# Nanobody designs against a Halanaerobiaceae nucleoid-associated protein

The target is a nucleoid-associated protein from a Halanaerobiaceae bacterium.

Target sequence: MDMNNMLEQVNFIREKLAALGEELKTVSIEGTDSNNILTAVVSGNGIVRNYFFNPDQIGSINKENLIQAIVEATNDALKKARKYEIDRKKEIAGNVNIPDMPGLF

Starting nanobody, numbered sequentially along the chain: QVQLVESGGGLVQAGGSLRLSCAASGSISRTGSMGWYRQAPGKQRELVATIDFSGSGKYADSVKGRFTISRDNAKNTVYLQMNSLKPEDTAVYYCRHSQANPDPKIYYWGQGTQVTVSS

The predicted pose of the binder on its target:
Amino acid sequence: MDMNNMLEQVNFIREKLAALGEELKTVSIEGTDSNNILTAVVSGNGIVRNYFFNPDQIGSINKENLIQAIVEATNDALKKARKYEIDRKKEIAGNVNIPDMPGLF
Amino acid sequence: QVQLVESGGGLVQAGGSLRLSCAASGSISRTGSMGWYRQAPGKQRELVATIDFSGSGKYADSVKGRFTISRDNAKNTVYLQMNSLKPEDTAVYYCRHSQANPDPKIYYWGQGTQVTVSS
């Protein structure tokens, strides 16, 4: 691979990573609690956007299990948001043969 | 709009296996979830399994170890492999797509496919 092609690939990756940063602000990701009480919706960059009760769940809800469900669903959504970002970065990097260049990521 | 079409249901003896398919068409959310729900006569619809955009599945306790959810993104199809079937698994199985919109929350449902497990 000549040097000009490598520099073009690095610049392509930098542009794709910048576009991913903007995408993360708008993409919505869901998380749920282990008892399927509610769904948390967060952005790809980790901002909580909304919560919804599961329409098929009719079980009794008290303060303790609701708080636990909120924590679980939010953390599940945030974990998935980070996984989405990691996977998207792998897709971007995996489409290009990049030598070991510190600081690119 | 999203359309979901289930297939693969039928009659099977206890201990047998079935594979359900759900073909999705239309404006499918990349980060939305797909899932399987079931409803037996006289009972409320219950979650069976869901799968997220990364292919990670979650299962109801009653089906863990026996059922496997998977997806083929190229075909926009979600599968439910049901092994070691029991008469209690008899139900109409519905595919659901949940779009990850923060407002409004939108769910799409298929028409259902009957699974009957005889002893």
């Amino acid at each position: 691979m000549d040097m000009n092609n490598m520099l073009e690939q690095v610049n392509f990756i930098r542009e794709k990573l910048a576009a991913l940063g903007e995408e993360l602000k708008t993409v919505s990701i869901e998380g749920t609690d282990s008892n399927n009480i509610l769904t948390a919706v967060v952005s790809g960059n980790g901002i909580v956007r909304n919560y919804f009760f599961n329409p098929d769940q009719i079980g009794s809800i008290n303060k303790e299990n609701l708080i636990q469900a909120i924590v679980e669903a939010t953390n599940d959504a945030l974990k998935k948001a980070r996984k989405y970002e990691i996977d998207r970065k792998k897709e971007i990097a995996g489409n290009v043969n990049i030598p070991d260049m510190p600081g690119l990521f | 709009q999203v359309q979901l079409v289930e297939s693969g249901g039928g009659l099977v003896q206890a201990g047998g296996s079935l594979r359900l398919s759900c073909a999705a068409s239309g404006s499918i959310s990349r980060t939305g979830s797909m899932g399987w729900y079931r409803q037996a006569p006289g009972k409320q619809r219950e979650l069976v399994a869901t799968i997220d955009f990364s292919g990670s599945g979650k299962y109801a306790d009653s089906v863990k170890g026996r059922f496997t959810i998977s997806r083929d993104n190229a075909k926009n199809t979600v599968y439910l492999q049901m092994n070691s079937l029991k008469p209690e698994d008899t139900a109409v199985y519905y595919c659901r797509h949940s779009q990850a919109n923060p407002d409004p929350k939108i769910y799409y449902w298929g028409q259902g496919t009957q699974v009957t497990v005889s002893s």

All structures and binding effects here are computed predictions that await experimental testing.

## 1. S33F, F53T and R96Y

Introducing S33F, F53T and R96Y makes the modelled interaction much weaker. In the starting nanobody, F53 in CDR2 rests against target I29, K80 and Y84, whereas S33 only grazes target E30 and R96 has no stable partner. Losing the aromatic ring may matter, but the variant cannot be placed reliably on the target. The starting nanobody remains the parent sequence.

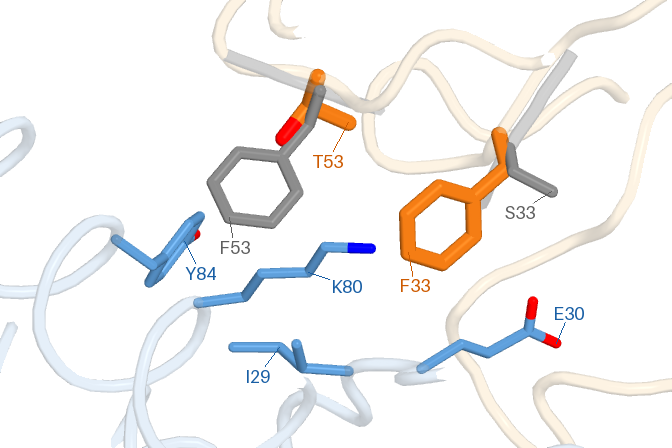
F53T and S33F, overlaid on the parent pose near target I29, E30, K80 and Y84, with old side chains gray, new ones orange and target residues blue. In every panel, a dashed line is a polar contact in that particular model; the description keeps to bonds found in a majority of the models.

## 2. R30N, S98N and A100L

With R30N, S98N and A100L, the modelled interaction weakens sharply. In the parent, R30 lies against target Y84, S98 hydrogen-bonds to target E30, and A100 contacts target S28 and E30. All of these contacts are put at risk, although the variant's binding geometry is too uncertain to show which are lost.

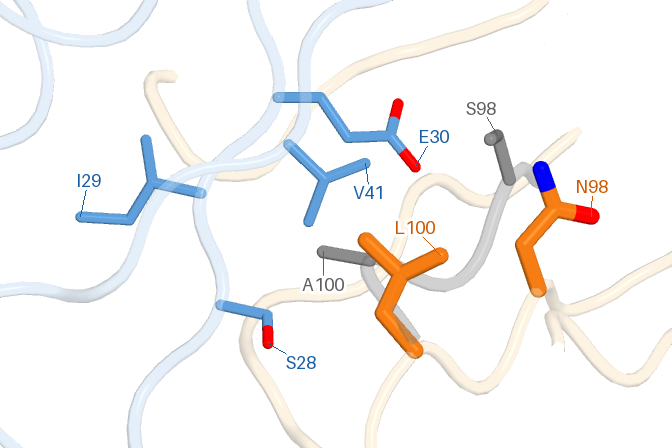
A100L and S98N beside target S28, I29, E30 and V41.

## 3. N101T and P104T

The CDR3 mutations N101T and P104T strengthen the modelled interaction. Both threonines brush target F52, and T101 also skims target S28 and V41. Elsewhere, binder Y37 and R96 gain a hydrogen bond and a salt bridge, respectively, to target D56, and binder A100 gains a backbone hydrogen bond to target E30, while some packing on target V27 and S28 is lost. The benefit may therefore come from how the loop settles. This design becomes the parent sequence.

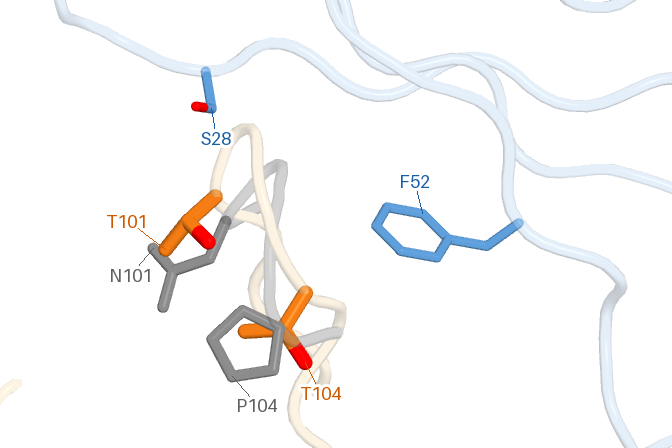
N101T and P104T with target S28 and F52.

## 4. K58S and Y107M

Combining K58S with Y107M gives a much weaker modelled interaction. The mutations remove a lysine that hydrogen-bonds to target T32 and a ring that rests on target P55. Serine may be too short to replace the lysine, but no dependable complex emerges to confirm this. Neither mutation is kept.

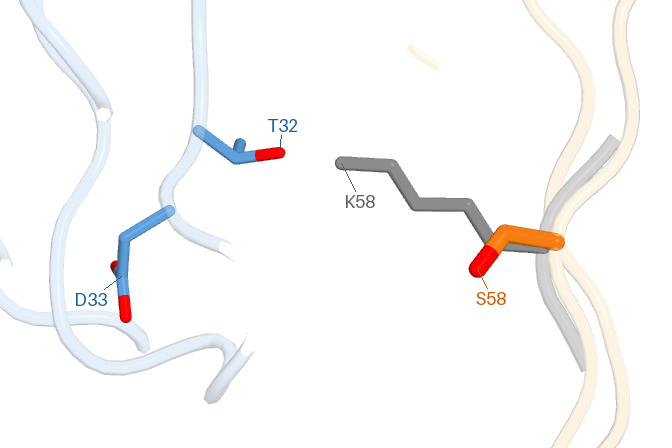
K58S, overlaid on the parent pose near target T32 and D33.

## 5. S54D, D103Y and K105L

After S54D, D103Y and K105L, the modelled interaction gets much stronger. Binder position 105 gives up a salt bridge to target E30 and a hydrogen bond to T39, but the leucine packs against both residues and target F52. A nonpolar side chain plausibly suits this partly aromatic strand surface.

Binder D54 stays against target K83, now with a complementary charge, and Y103 remains peripheral. In the framework, R45 pairs with target D56 as the bonds from binder Y37 and R96 disappear, and L47 meets target N36. The mutations' contributions cannot be separated, and all pass into the new parent sequence.

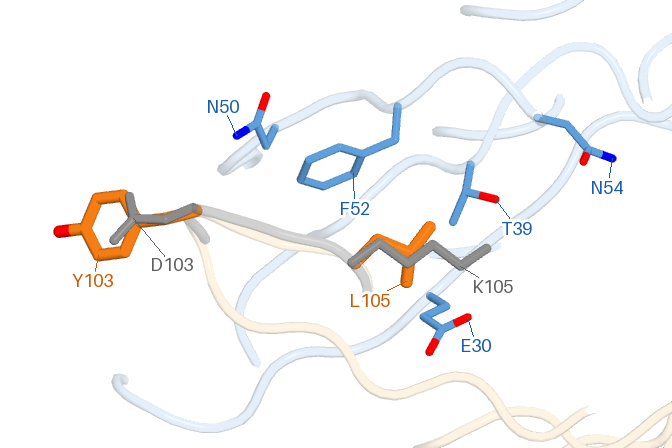
K105L and D103Y among target E30, T39, N50, F52 and N54.

## 6. D52Y, F53Q and Y103K

D52Y, F53Q and Y103K leave the modelled interaction essentially unchanged. Binder Y52 trades the salt bridge to target K80 for packing on target E30, T32 and K80. Binder Q53 loses target I29 but keeps Y84 and hydrogen-bonds to the K80 backbone. New polar contacts from binder D54 and S56 to target K80 may help offset the losses. Design 5 remains the parent sequence.

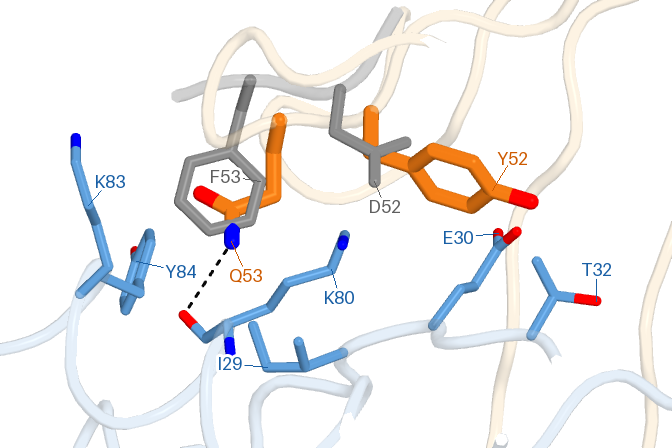
F53Q and D52Y with target I29, E30, T32, K80 and Y84.

## 7. T31L, F53L and K58R

The design carrying T31L, F53L and K58R has a weaker modelled interaction. Binder L31 lacks threonine's hydroxyl and loses the hydrogen bond to the target S28 backbone, along with packing on I29. Binder L53 scarcely reaches target K80 and Y84, while R58 keeps the salt bridge to target D76 but no longer bonds to T32. Any of these losses could contribute.

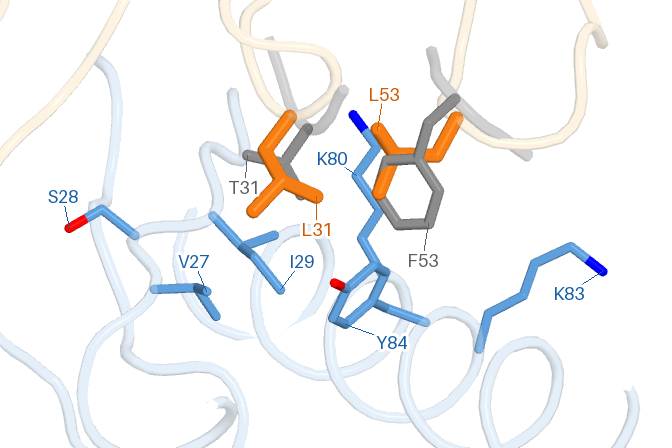
T31L and F53L near target V27, S28, I29, K80 and Y84.

## 8. D52Q, F53Q and Q99H

Together, D52Q, F53Q and Q99H weaken the modelled interaction. Binder Q53 still contacts the target helix at K80, K83 and Y84, and H99 stays marginal. Neutral Q52, however, loses the salt bridge to target K80 and offers none of the packing that tyrosine supplies in design 6, which may explain the different outcomes.

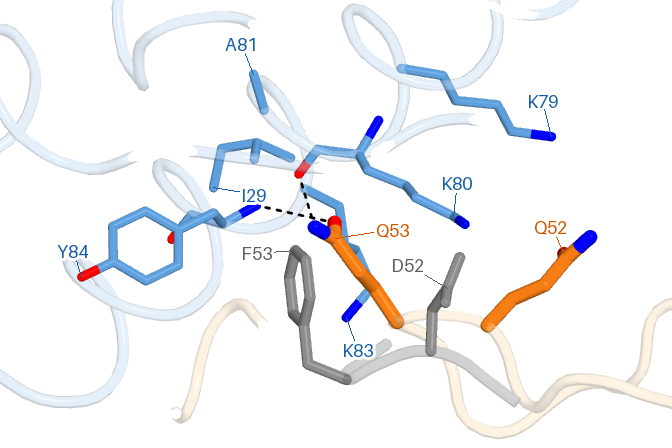
F53Q and D52Q near target I29, K80, K83 and Y84, with the parent overlaid on the new pose.

## 9. S98N, P102T and L105Y

A much weaker modelled interaction follows from S98N, P102T and L105Y. Binder N98 loses serine's hydrogen bond to target E30, and T102 keeps a backbone bond to target N50 but no longer packs against R49. Binder Y105 preserves leucine's contacts and adds a hydrogen bond to target E30, apparently without compensating. Framework contacts with target D56 and N36 are also lost.

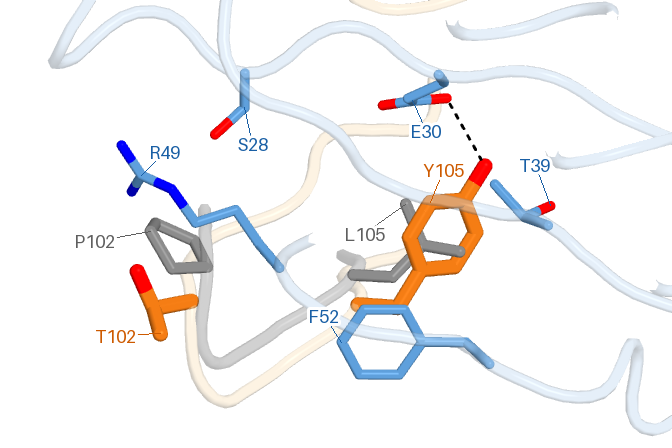
L105Y and P102T beside target E30, T39, R49 and F52.

## 10. R30N and T104P

When R30N and T104P are introduced, the modelled interaction becomes much weaker. Binder R30 packs against target Y84 and forms a salt bridge with E91, despite the nearby positive charge of target R88. The shorter, neutral asparagine makes no lasting contact. Position 104 only grazes target F52 either way, so arginine loss is the likelier cause, although proline could also alter the loop.

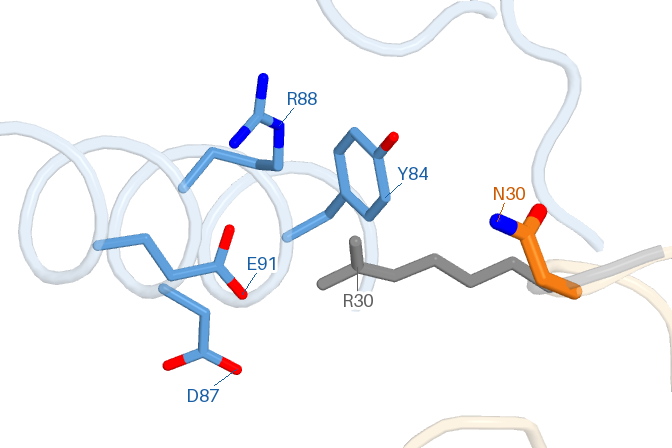
R30N with target Y84, D87, R88 and E91.

## 11. G32A, Y103G and Y107F

G32A, Y103G and Y107F yield a weaker modelled interaction. Binder F107 differs from tyrosine only by a hydroxyl, yet it loses the contact with target P55. Positions 32 and 103 hardly engage the target, though exchanging glycines could change the flexibility of both loops.

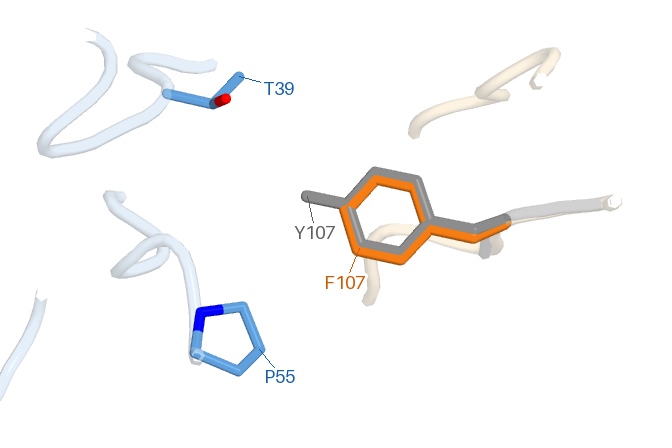
Y107F near target T39 and P55.

## 12. F53Y, S56Y and S98H

With F53Y, S56Y and S98H, the modelled interaction weakens greatly. Binder H98 preserves the hydrogen bond to target E30, but neither new tyrosine holds a stable contact, so the packing of position 53 on target I29, K80 and Y84 disappears. The enlarged CDR2 side chains may fit poorly against the helix.

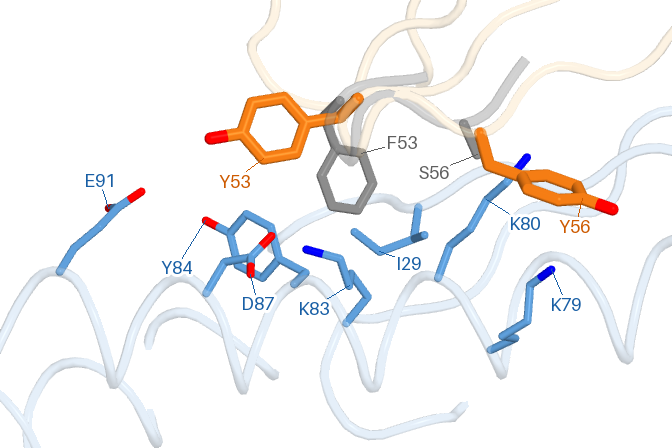
F53Y and S56Y alongside target I29, K79, K80, K83 and Y84.

## 13. F53L and T101R

Pairing F53L with T101R makes the modelled interaction weaker. Binder L53 retains target K80 but loses I29 and Y84, while position 101 stays at the edge of contact. As in design 7, leucine appears to cover this site less fully than phenylalanine.

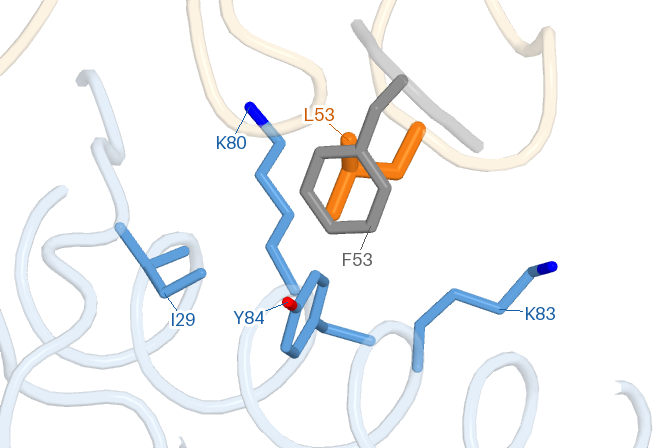
F53L with target I29, K80, K83 and Y84.

## 14. G57T, A100V and Y107L

Relative to design 5, G57T, A100V and Y107L make the modelled interaction stronger. Binder V100 adds target S28 to alanine's contacts with E30 and V41, suggesting that a small branched side chain fills this strand surface better. Binder L107 maintains packing on target P55, and T57 has no stable partner.

Elsewhere, binder S56 gains a hydrogen bond to target K80 and W109 meets target D56, while binder F53 and L105 lose target I29 and E30, respectively. No mutation is tested alone, and all enter the new parent sequence.

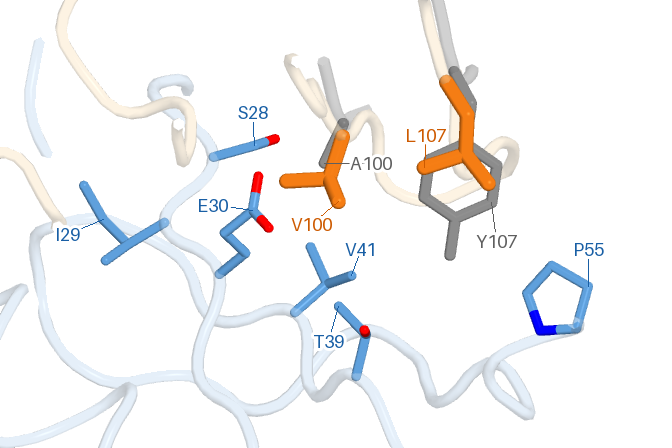
A100V and Y107L among target S28, E30, T39, V41 and P55.

## 15. V100A, T104R and L105P

The combination of V100A, T104R and L105P greatly weakens the modelled interaction. Binder A100 loses target V41, P105 loses target T39 while keeping F52, and R104 finds no partner. Reduced coverage of the target strands is a plausible cause, and proline may also constrain the CDR3 backbone.

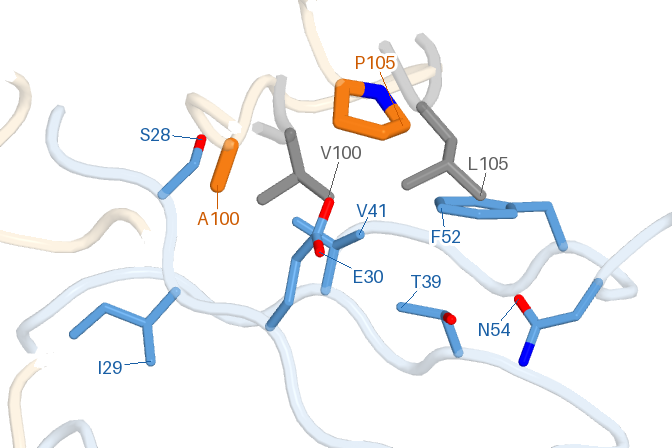
V100A and L105P near target S28, E30, T39, V41 and F52.

## 16. F53Y, S56M and P102Y

F53Y, S56M and P102Y produce a much weaker modelled interaction. Binder Y53 disengages from target K80 and Y84, as in design 12, suggesting that the added hydroxyl is poorly accommodated. Binder M56 exchanges a hydrogen bond to target K80 for packing on K79. Binder Y102 keeps the backbone bond to target N50 and adds contact with R49.

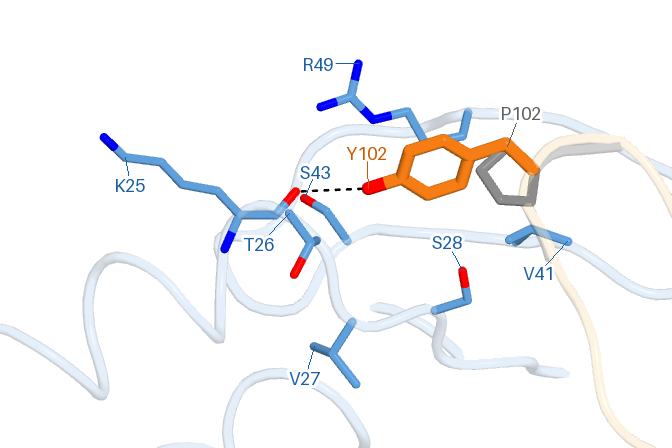
P102Y with target V27, S28, V41, S43 and R49.

## 17. V100A and L105R

Under V100A and L105R, the modelled interaction gets much weaker. Binder A100 loses target S28 but gains a backbone hydrogen bond to E30, and W109 leaves target D56. Binder R105 retains leucine's packing and adds hydrogen bonds to target T39 and N54, so the contacts alone do not explain the decline. Partly burying a charge beside target F52 may be costly.

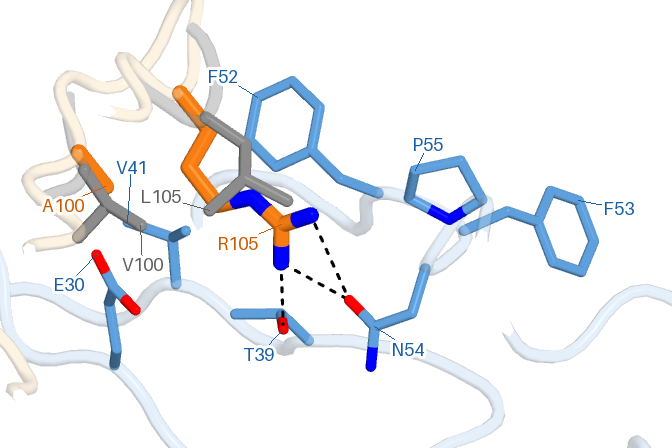
L105R and V100A beside target E30, T39, V41, F52 and N54.

## 18. R30A, F53M and T101Q

R30A, F53M and T101Q weaken the modelled interaction by a large margin. Binder A30 loses arginine's contacts with target Y84 and E91, consistent with design 10. Binder M53 touches target I29 and Y84 but not K80, and Q101 remains peripheral. Looser engagement of the target helix is a likely explanation.

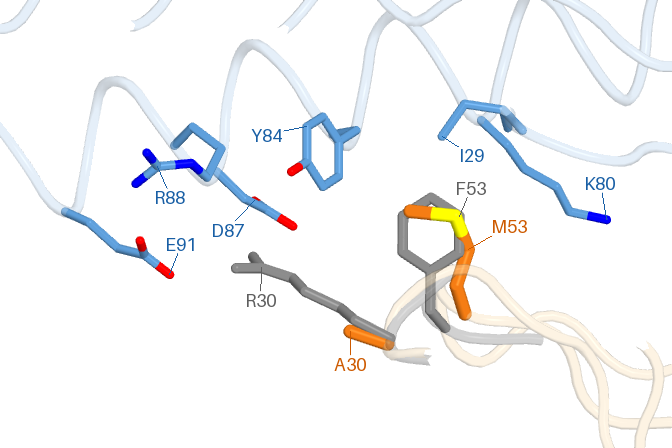
F53M and R30A with target I29, K80, Y84, R88 and E91.

## 19. R30I, D54I and V100A

The modelled interaction is weaker with R30I, D54I and V100A. Binder I30 only brushes target Y84 and cannot form a salt bridge with E91. Binder I54 still lies against target K80 and K83 but lacks a complementary charge, and A100 loses target S28. Each change could contribute, and none is kept.

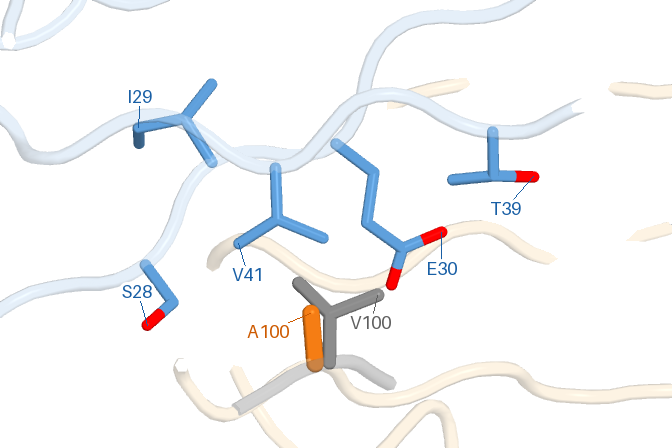
V100A near target S28, I29, E30, T39 and V41.

## Final design and predicted target preferences

Design 14 is the best overall, with a confidently predicted interface and a much stronger modelled interaction than the starting nanobody. It carries S54D, G57T, A100V, N101T, D103Y, P104T, K105L and Y107L.

Final sequence: QVQLVESGGGLVQAGGSLRLSCAASGSISRTGSMGWYRQAPGKQRELVATIDFDGSTKYADSVKGRFTISRDNAKNTVYLQMNSLKPEDTAVYYCRHSQVTPYTLILYWGQGTQVTVSS

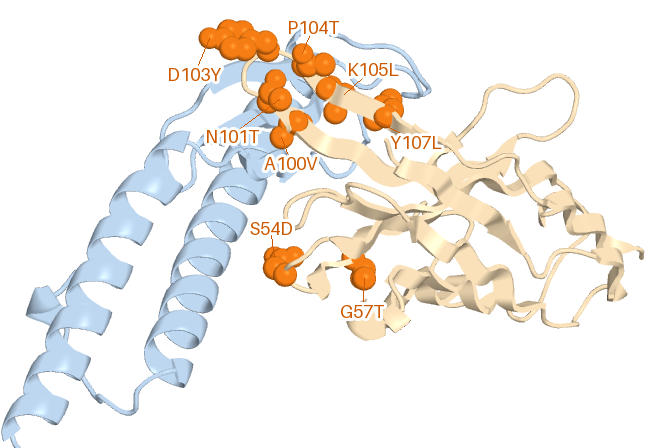
The final complex, with the target pale blue, the binder pale orange and side chains that differ from the start shown as orange spheres.

Along the target helix, the predictions favor an arginine at binder position 30, reaching target Y84 and E91, and a phenylalanine at 53, against target K80 and Y84. Acidic or small polar side chains at binder positions 52, 54 and 56 complement target K80 and K83. Binder K58 links target T32 and D76, while binder T31 hydrogen-bonds to the target S28 backbone.

On the target strands and adjoining loop, they favor moderately sized nonpolar side chains: binder V100 over target S28, E30 and V41, binder L105 on target T39 and F52, and binder L107 on target P55. Binder S98 hydrogen-bonds to target E30, and binder P102 makes a backbone bond to target N50. Framework residues Y37, R45 and W109 gather around target D56.

The predictions argue against replacing binder R30 with shorter neutral residues, placing tyrosine or leucine at 53, returning to alanine at 100, or introducing a positive charge, proline or tyrosine at 105. Because every design combines mutations, these preferences are inferences from their combined effects.